How does a binder grip a helical surface where greasy side chains lie beside charged ones? Burying nonpolar groups releases ordered water, but burying polar groups costs energy unless they find partners. The target is an Hpt domain-containing protein from Arthrobacter agilis, and the binder is a nanobody. Nothing here is measured: all structures and binding effects are computational predictions.

Target: MTRPEHGTRQPTLVDLGVLETLESHLDDARAAHAFVLDYIEGFAERFLRLNVALGDRDLPAAHDAALSLRSSSSMAGAPRLAAHAARLEDAITHGDLQASRQALALIGPCGLETVSELRSLYLNRVLQGSV

Starting nanobody: EVQLVESGGGLVQPGGSLRLSCAASGVTSSINVMGWFRQAPGKGREFVATHSSSYSSARTNYADSVKGRFTISRDNAGNSVYLQMNSLRAEDTAVYYCLFLEFLGGDPPTFELYWGQGTQVTVSS

Predicted starting complex, target first:
Amino acid sequence: MTRPEHGTRQPTLVDLGVLETLESHLDDARAAHAFVLDYIEGFAERFLRLNVALGDRDLPAAHDAALSLRSSSSMAGAPRLAAHAARLEDAITHGDLQASRQALALIGPCGLETVSELRSLYLNRVLQGSV
Amino acid sequence: EVQLVESGGGLVQPGGSLRLSCAASGVTSSINVMGWFRQAPGKGREFVATHSSSYSSARTNYADSVKGRFTISRDNAGNSVYLQMNSLRAEDTAVYYCLFLEFLGGDPPTFELYWGQGTQVTVSS
């Protein structure tokens, strides 16, 4: 229990600075809000389809789904989930099914925590108008 | 433990309609996805439609091959999902599987994925 984690650094769960940048790039805070809402509400379906693709050993579909999750997570300010998706992408590319399932097992819980944190820290504050 | 009971399959003429039902029991979480995949003889399993339920809204998604012909819906209690299939074609012939993914609370949170036994849909003249 007291052994330090060897050489591992975990990205933050949610990075609000990324979301500030997204608002600037879209030149519309409501557009950024809509993107994040869609990302949040789409996660469970994405995770289901990723599970099915990997379970069926449809590796091209699983790779495409993992890449999509990494990309959208990076844009939505979810660097920890993006890192897990990147690990899955890499494992699939190397044909390492055990590593792929290990990475997938982390994506589910991390994604649920990510969705909750984005909703509470970003969407709820934006909807309340910076109260 | 979630259990899924599928019904509504059968034999139908091209252009006809069928309505599939899937009832889930033992559900413990309000964050879940229900949906349908299908498998034709000699082919891999193919996505058809999903209905996800989350905190604030429901979302649907469809395979391109069924958009405009199939409609997924869920009852008010959220424990049953339906697939209305209209304008059926020979290529819709397959075993249709209901599936259910739920996220369970806890620290860390977990998830479970369940499959139904499948129901046969046959579109033949």

Numbering runs sequentially along each chain, without an antibody scheme. Residues belong to the binder unless marked as the target's. Each trial is compared with the working design, the best so far, which stays the same unless swaps are kept.

Is binding gained or reduced with S52R, Y55R and R59G in CDR2?

Prediction: Greatly reduced. Originally, Ser52 grazes target Glu41, Tyr55 lies against target Arg119, and Arg59 forms salt bridges with target Asp38 and Glu41. The variant cannot be placed reliably, so contacts cannot identify the cause.

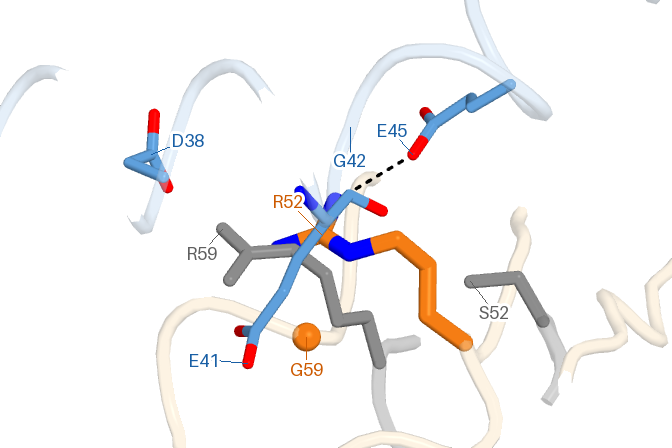
S52R and R59G near target Asp38, Glu41 and Glu45, with old side chains gray, new ones orange and target residues blue. In every panel, a dashed line is a polar contact in that particular model; a bond that most other predictions lack is treated as absent in the text.

How would I31F, R59Y and F111M change engagement with the target?

Prediction: They weaken it sharply. Ile31 in CDR1 has no steady partner, but the other swaps remove Arg59's charge and the CDR3 ring resting on target Phe47, Gly108 and Pro109. The resulting pose is too uncertain to interpret.

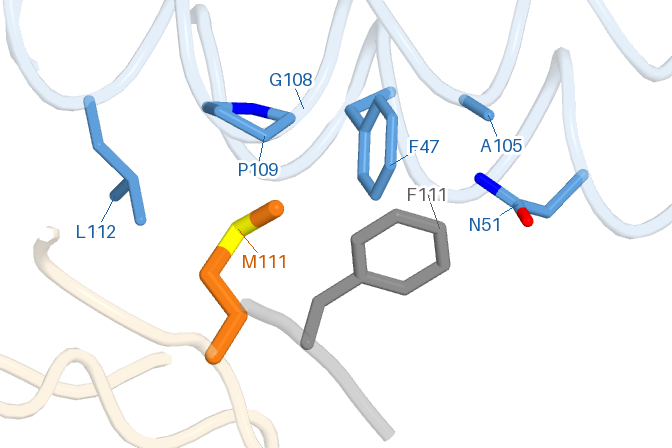
F111M beside target Phe47, Gly108 and Pro109.

Does the S57T variant enhance binding?

Prediction: No, binding is essentially unaltered. Serine and threonine both offer a hydroxyl, and both hydrogen-bond from CDR2 to target Glu41.

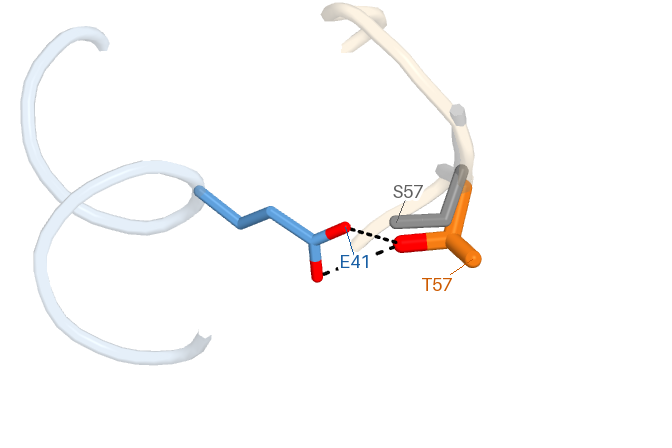
S57T beside target Glu41.

Should I expect Y55F to boost binding?

Prediction: Yes, a boost is likely. Tyr55 leans on target Arg119. Phe55 keeps that contact, adds a backbone hydrogen bond to it, and reaches target Ile40 and Val115. Losing the hydroxyl probably suits these nonpolar neighbours. The swap is kept.

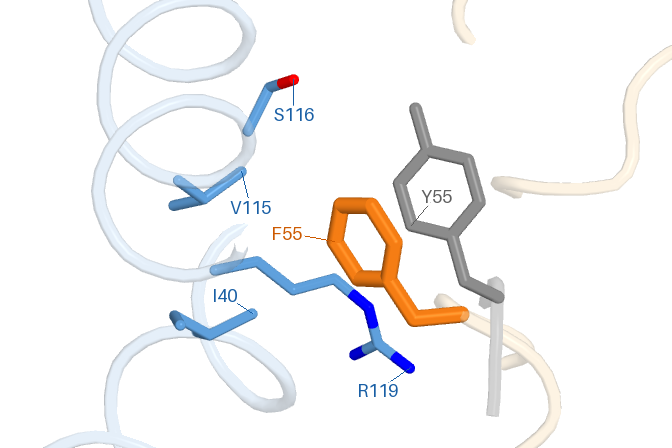
Y55F among target Ile40, Val115 and Arg119.

Is the effect of F55T, R59Y and P109F on affinity positive, negative or null?

Prediction: Strongly negative. Little Thr55 holds none of the ring's contacts. Tyr59 still covers target Glu41 and Gly42 but loses arginine's bonds to target Asp38. In CDR3, Phe109 trades target Glu113 for Gly108, while Leu101 and Phe103 lose contacts. Lost nonpolar packing may contribute, though no swap is isolated.

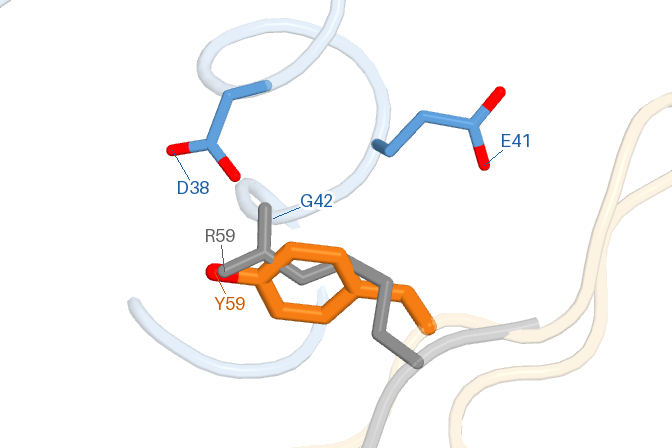
R59Y near target Asp38, Glu41 and Gly42.

Is binding gained or reduced with S54F, S56T and L113A?

Prediction: Much reduced. Where Ser54 only brushes target Glu41, Phe54 meets target Ile40, Glu41 and Val115. Thr56 newly grazes target Arg119, and Ala113 in CDR3 loses leucine's faint touch on target Asn51. These contacts do not explain the drop.

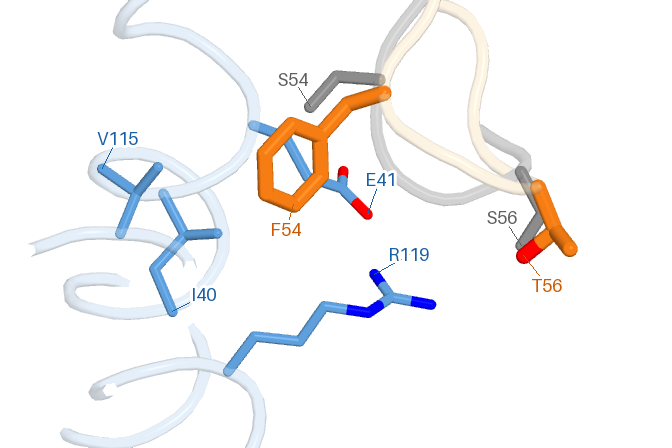
S54F and S56T near target Ile40, Glu41, Val115 and Arg119.

How would F55Y, L99Q and F103W change engagement?

Prediction: They weaken it greatly. Tyr55 gives up target Ile40 and Val115, reversing the earlier gain. In CDR3, Gln99 puts a polar amide where leucine met target Leu48, plausibly a poor match. Trp103 retains target Phe43, Ala44 and Leu112 but loses Phe47 and Gly108. Any of these could contribute.

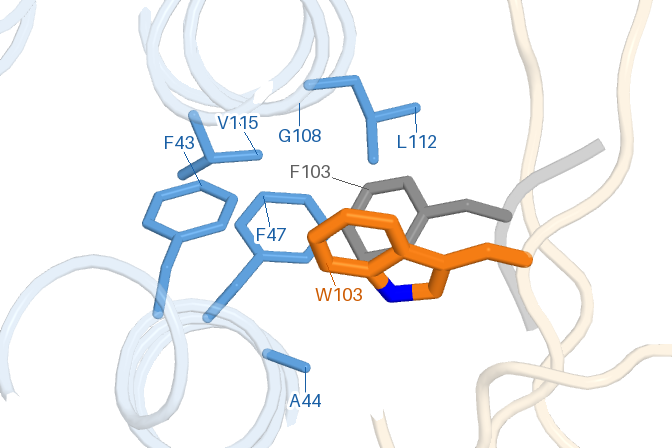
F103W among target Phe43, Ala44, Phe47 and Leu112.

Does the variant with I31L, S54Y and L113K enhance binding?

Prediction: No, it reduces binding severely. In the working design, Ile31 touches target Leu112, while Ser54 and Leu113 hardly reach the target. No dependable pose emerges for the variant, leaving the cause open.

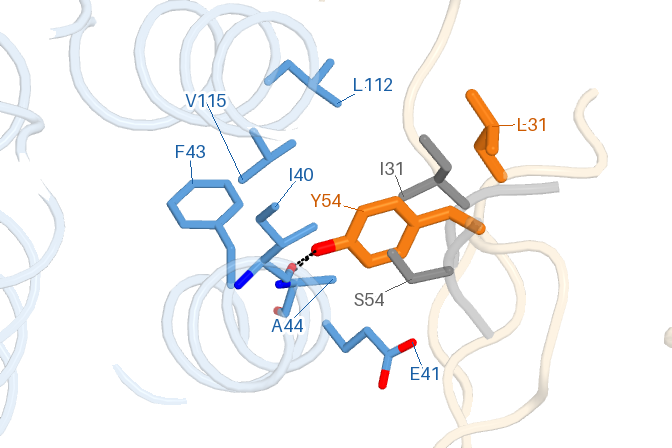
S54Y and I31L near target Ile40, Glu41 and Leu112.

Should I expect V33A, S54L and P109I to boost binding?

Prediction: Yes, expect a boost. In CDR1, Ala33 keeps target Ala44 but releases Glu45 and Leu48. Leu54 now meets target Ala44, as does Leu101, while Phe103 leaves it. Ile109 retains only target Leu112 of proline's partners. A better nonpolar fit around that small alanine may help, but the credit cannot be divided. All three swaps are kept.

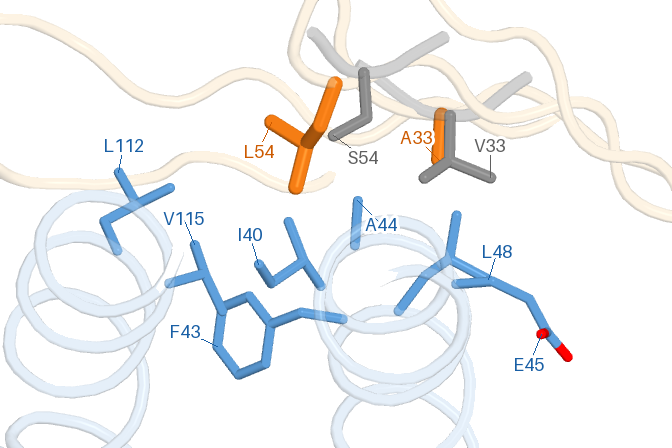
V33A and S54L around target Ala44, Glu45 and Leu48.

Is the effect of E102Q on affinity positive, negative or null?

Prediction: Roughly null. Neither side chain at this CDR3 position touches the target steadily, so its charge probably matters little.

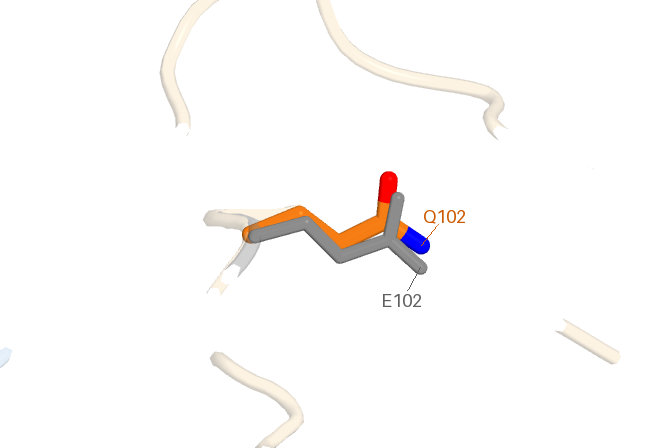
E102Q, with no target residue close enough to draw.

Is binding gained or reduced with F55I, F111Y and L113W?

Prediction: Heavily reduced. Ile55 keeps phenylalanine's partners except target Ser116, Tyr111 adds target Pro109, and Trp113 hydrogen-bonds to target Asn51, which leucine only skims. Ala33, Ser57 and Arg59 each lose some packing, but the contacts do not readily explain so large a fall.

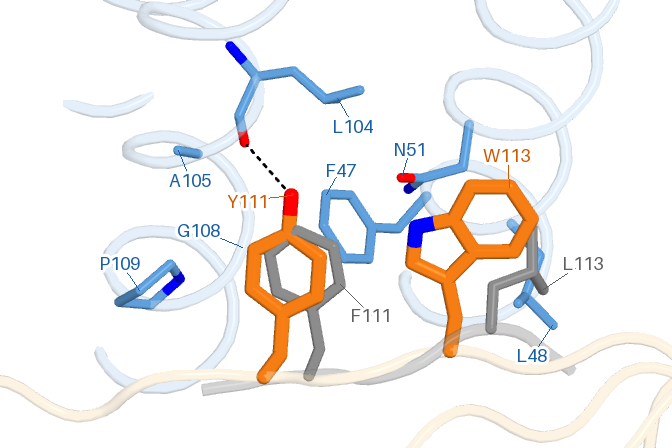
F111Y and L113W near target Phe47, Asn51 and Pro109.

How would L101Y change engagement?

Prediction: It weakens it greatly. Leu101 nestles against target Ala44, Phe47 and Leu48, whereas Tyr101 keeps only the last. Ala33, Phe55 and Phe111 also lose contacts. The rigid, hydroxyl-tipped ring probably fits this nonpolar patch badly.

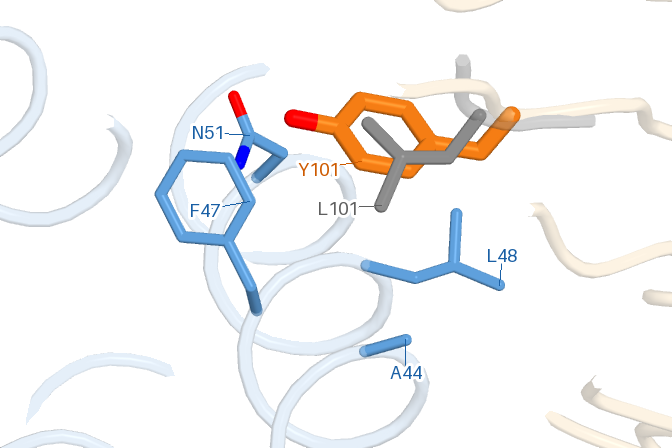
L101Y beside target Ala44, Phe47 and Leu48.

Does the variant with T50S, S57A and F103W enhance binding?

Prediction: No, binding is about the same. Ser50 in CDR2 loosens threonine's contact with target Glu45, and Ala57 loses the hydrogen bond to target Glu41. Trp103 keeps target Phe47 and Leu112, adds Phe43 and Ala44, and hydrogen-bonds to the target Gly108 backbone. Gains and losses may cancel, but tryptophan appears tolerable in this setting.

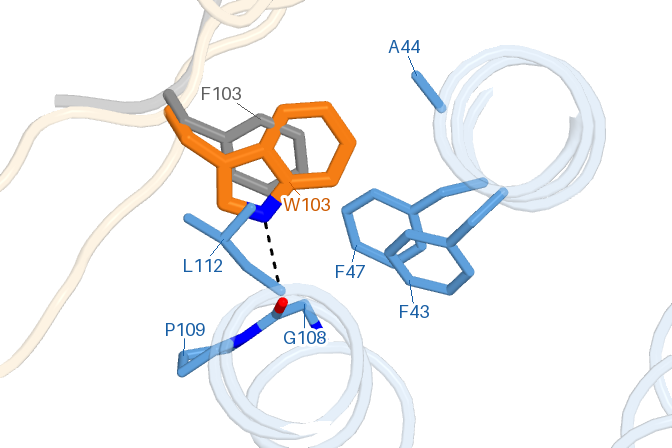
F103W near target Phe43, Phe47, Gly108 and Leu112.

Should I expect S57N to boost binding?

Prediction: No, expect little change. Asparagine's amide replaces serine's hydroxyl in bonding to target Glu41. Given the threonine and alanine variants too, this position seems permissive.

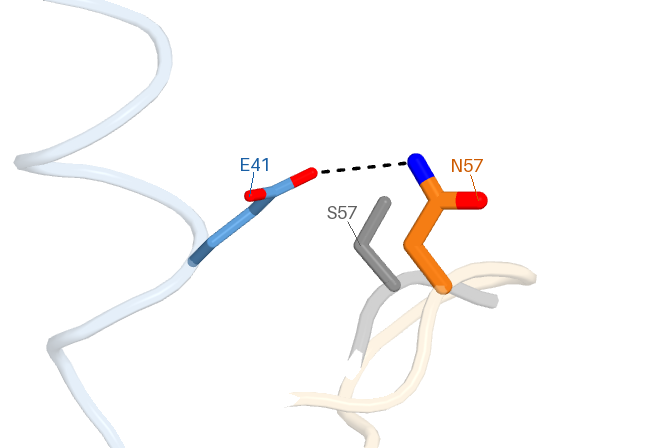
S57N beside target Glu41.

Is the effect of F103Y on affinity positive, negative or null?

Prediction: Negative. Phe103 contacts target Phe47, Gly108 and Leu112. Tyr103 retains only the leucine, and the binder shifts position. Since the larger tryptophan can be accommodated, the likely problem is a hydroxyl in nonpolar surroundings.

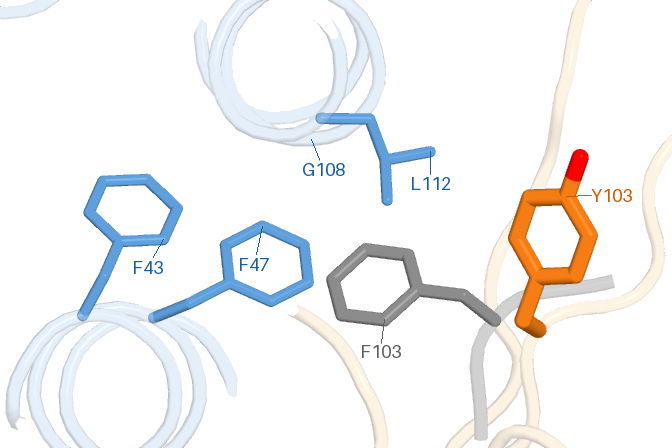
F103Y among target Phe43, Phe47, Gly108 and Leu112.

Is binding gained or reduced with R59T?

Prediction: Gained. Arg59 now forms salt bridges with target Asp38 and Glu45, but also approaches the like-charged target Arg46. Thr59 simply rests against target Glu41. Ile31 and Phe55 gain target Leu112, although Phe55 leaves target Ile40 and Ser116. Relieved repulsion and resettling may outweigh the lost bridges. Removing the charge is no guarantee, since glycine and tyrosine here belong to poorly scoring combinations. The swap is kept.

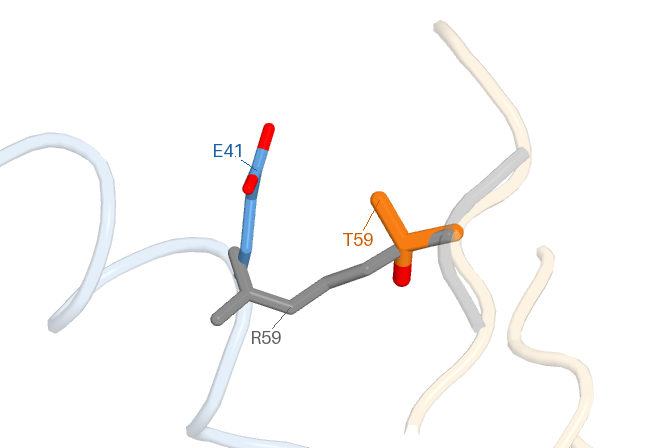
R59T beside target Glu41, with the old binder laid onto the new pose.

How would S56V change engagement?

Prediction: It leaves it about unchanged. Ser56 just grazes target Arg119 and Val56 has no steady partner, so little seems to be at stake.

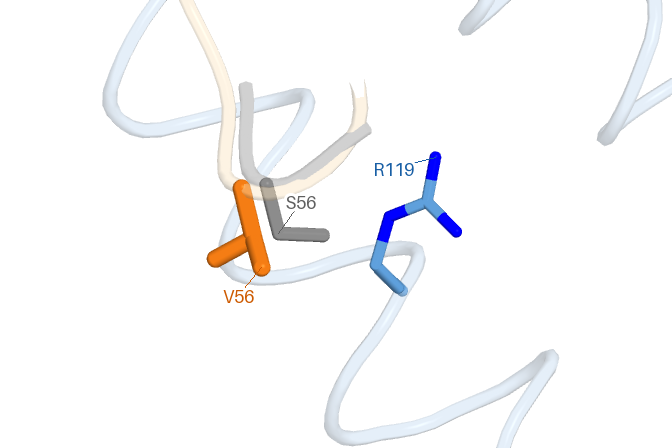
S56V near target Arg119.

The best design overall carries V33A, S54L, Y55F, R59T and P109I. It has a confidently modelled interface and is predicted to bind far better than the starting nanobody.

Final nanobody: EVQLVESGGGLVQPGGSLRLSCAASGVTSSINAMGWFRQAPGKGREFVATHSSLFSSATTNYADSVKGRFTISRDNAGNSVYLQMNSLRAEDTAVYYCLFLEFLGGDPITFELYWGQGTQVTVSS

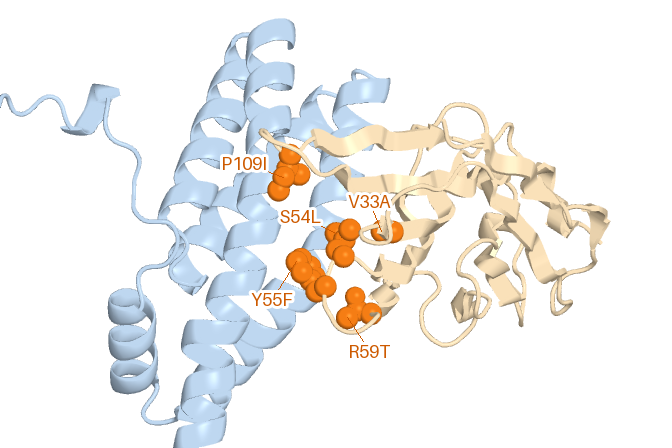
The whole final complex, with the target pale blue, the binder pale orange and side chains that differ from the start as orange spheres.

For this target, the predictions favor close nonpolar packing across the helices. In CDR3, Leu99 and Leu101 cover target Leu48, while Leu101, Phe103 and Phe111 gather around target Phe47. The two rings also reach target Gly108 and Pro109. In CDR2, phenylalanine at 55 suits target Phe43, Leu112 and Val115. Small Ala33 and aliphatic Leu54 and Ile109 are favored as a set.

The framework contributes too, although no swap tests it: Phe37 and Trp115 cover target Val52, and Arg45 pairs with target Asp56. Beside target Glu41, compact, neutral threonine at 59 is preferred to arginine, while positions 56, 57 and 102 tolerate the swaps tried.

The predictions argue against tyrosine at 55, 101 or 103, and less certainly against aromatic rings at 54, which appear only in combinations. They also caution against valuing a salt bridge without checking for a like charge nearby.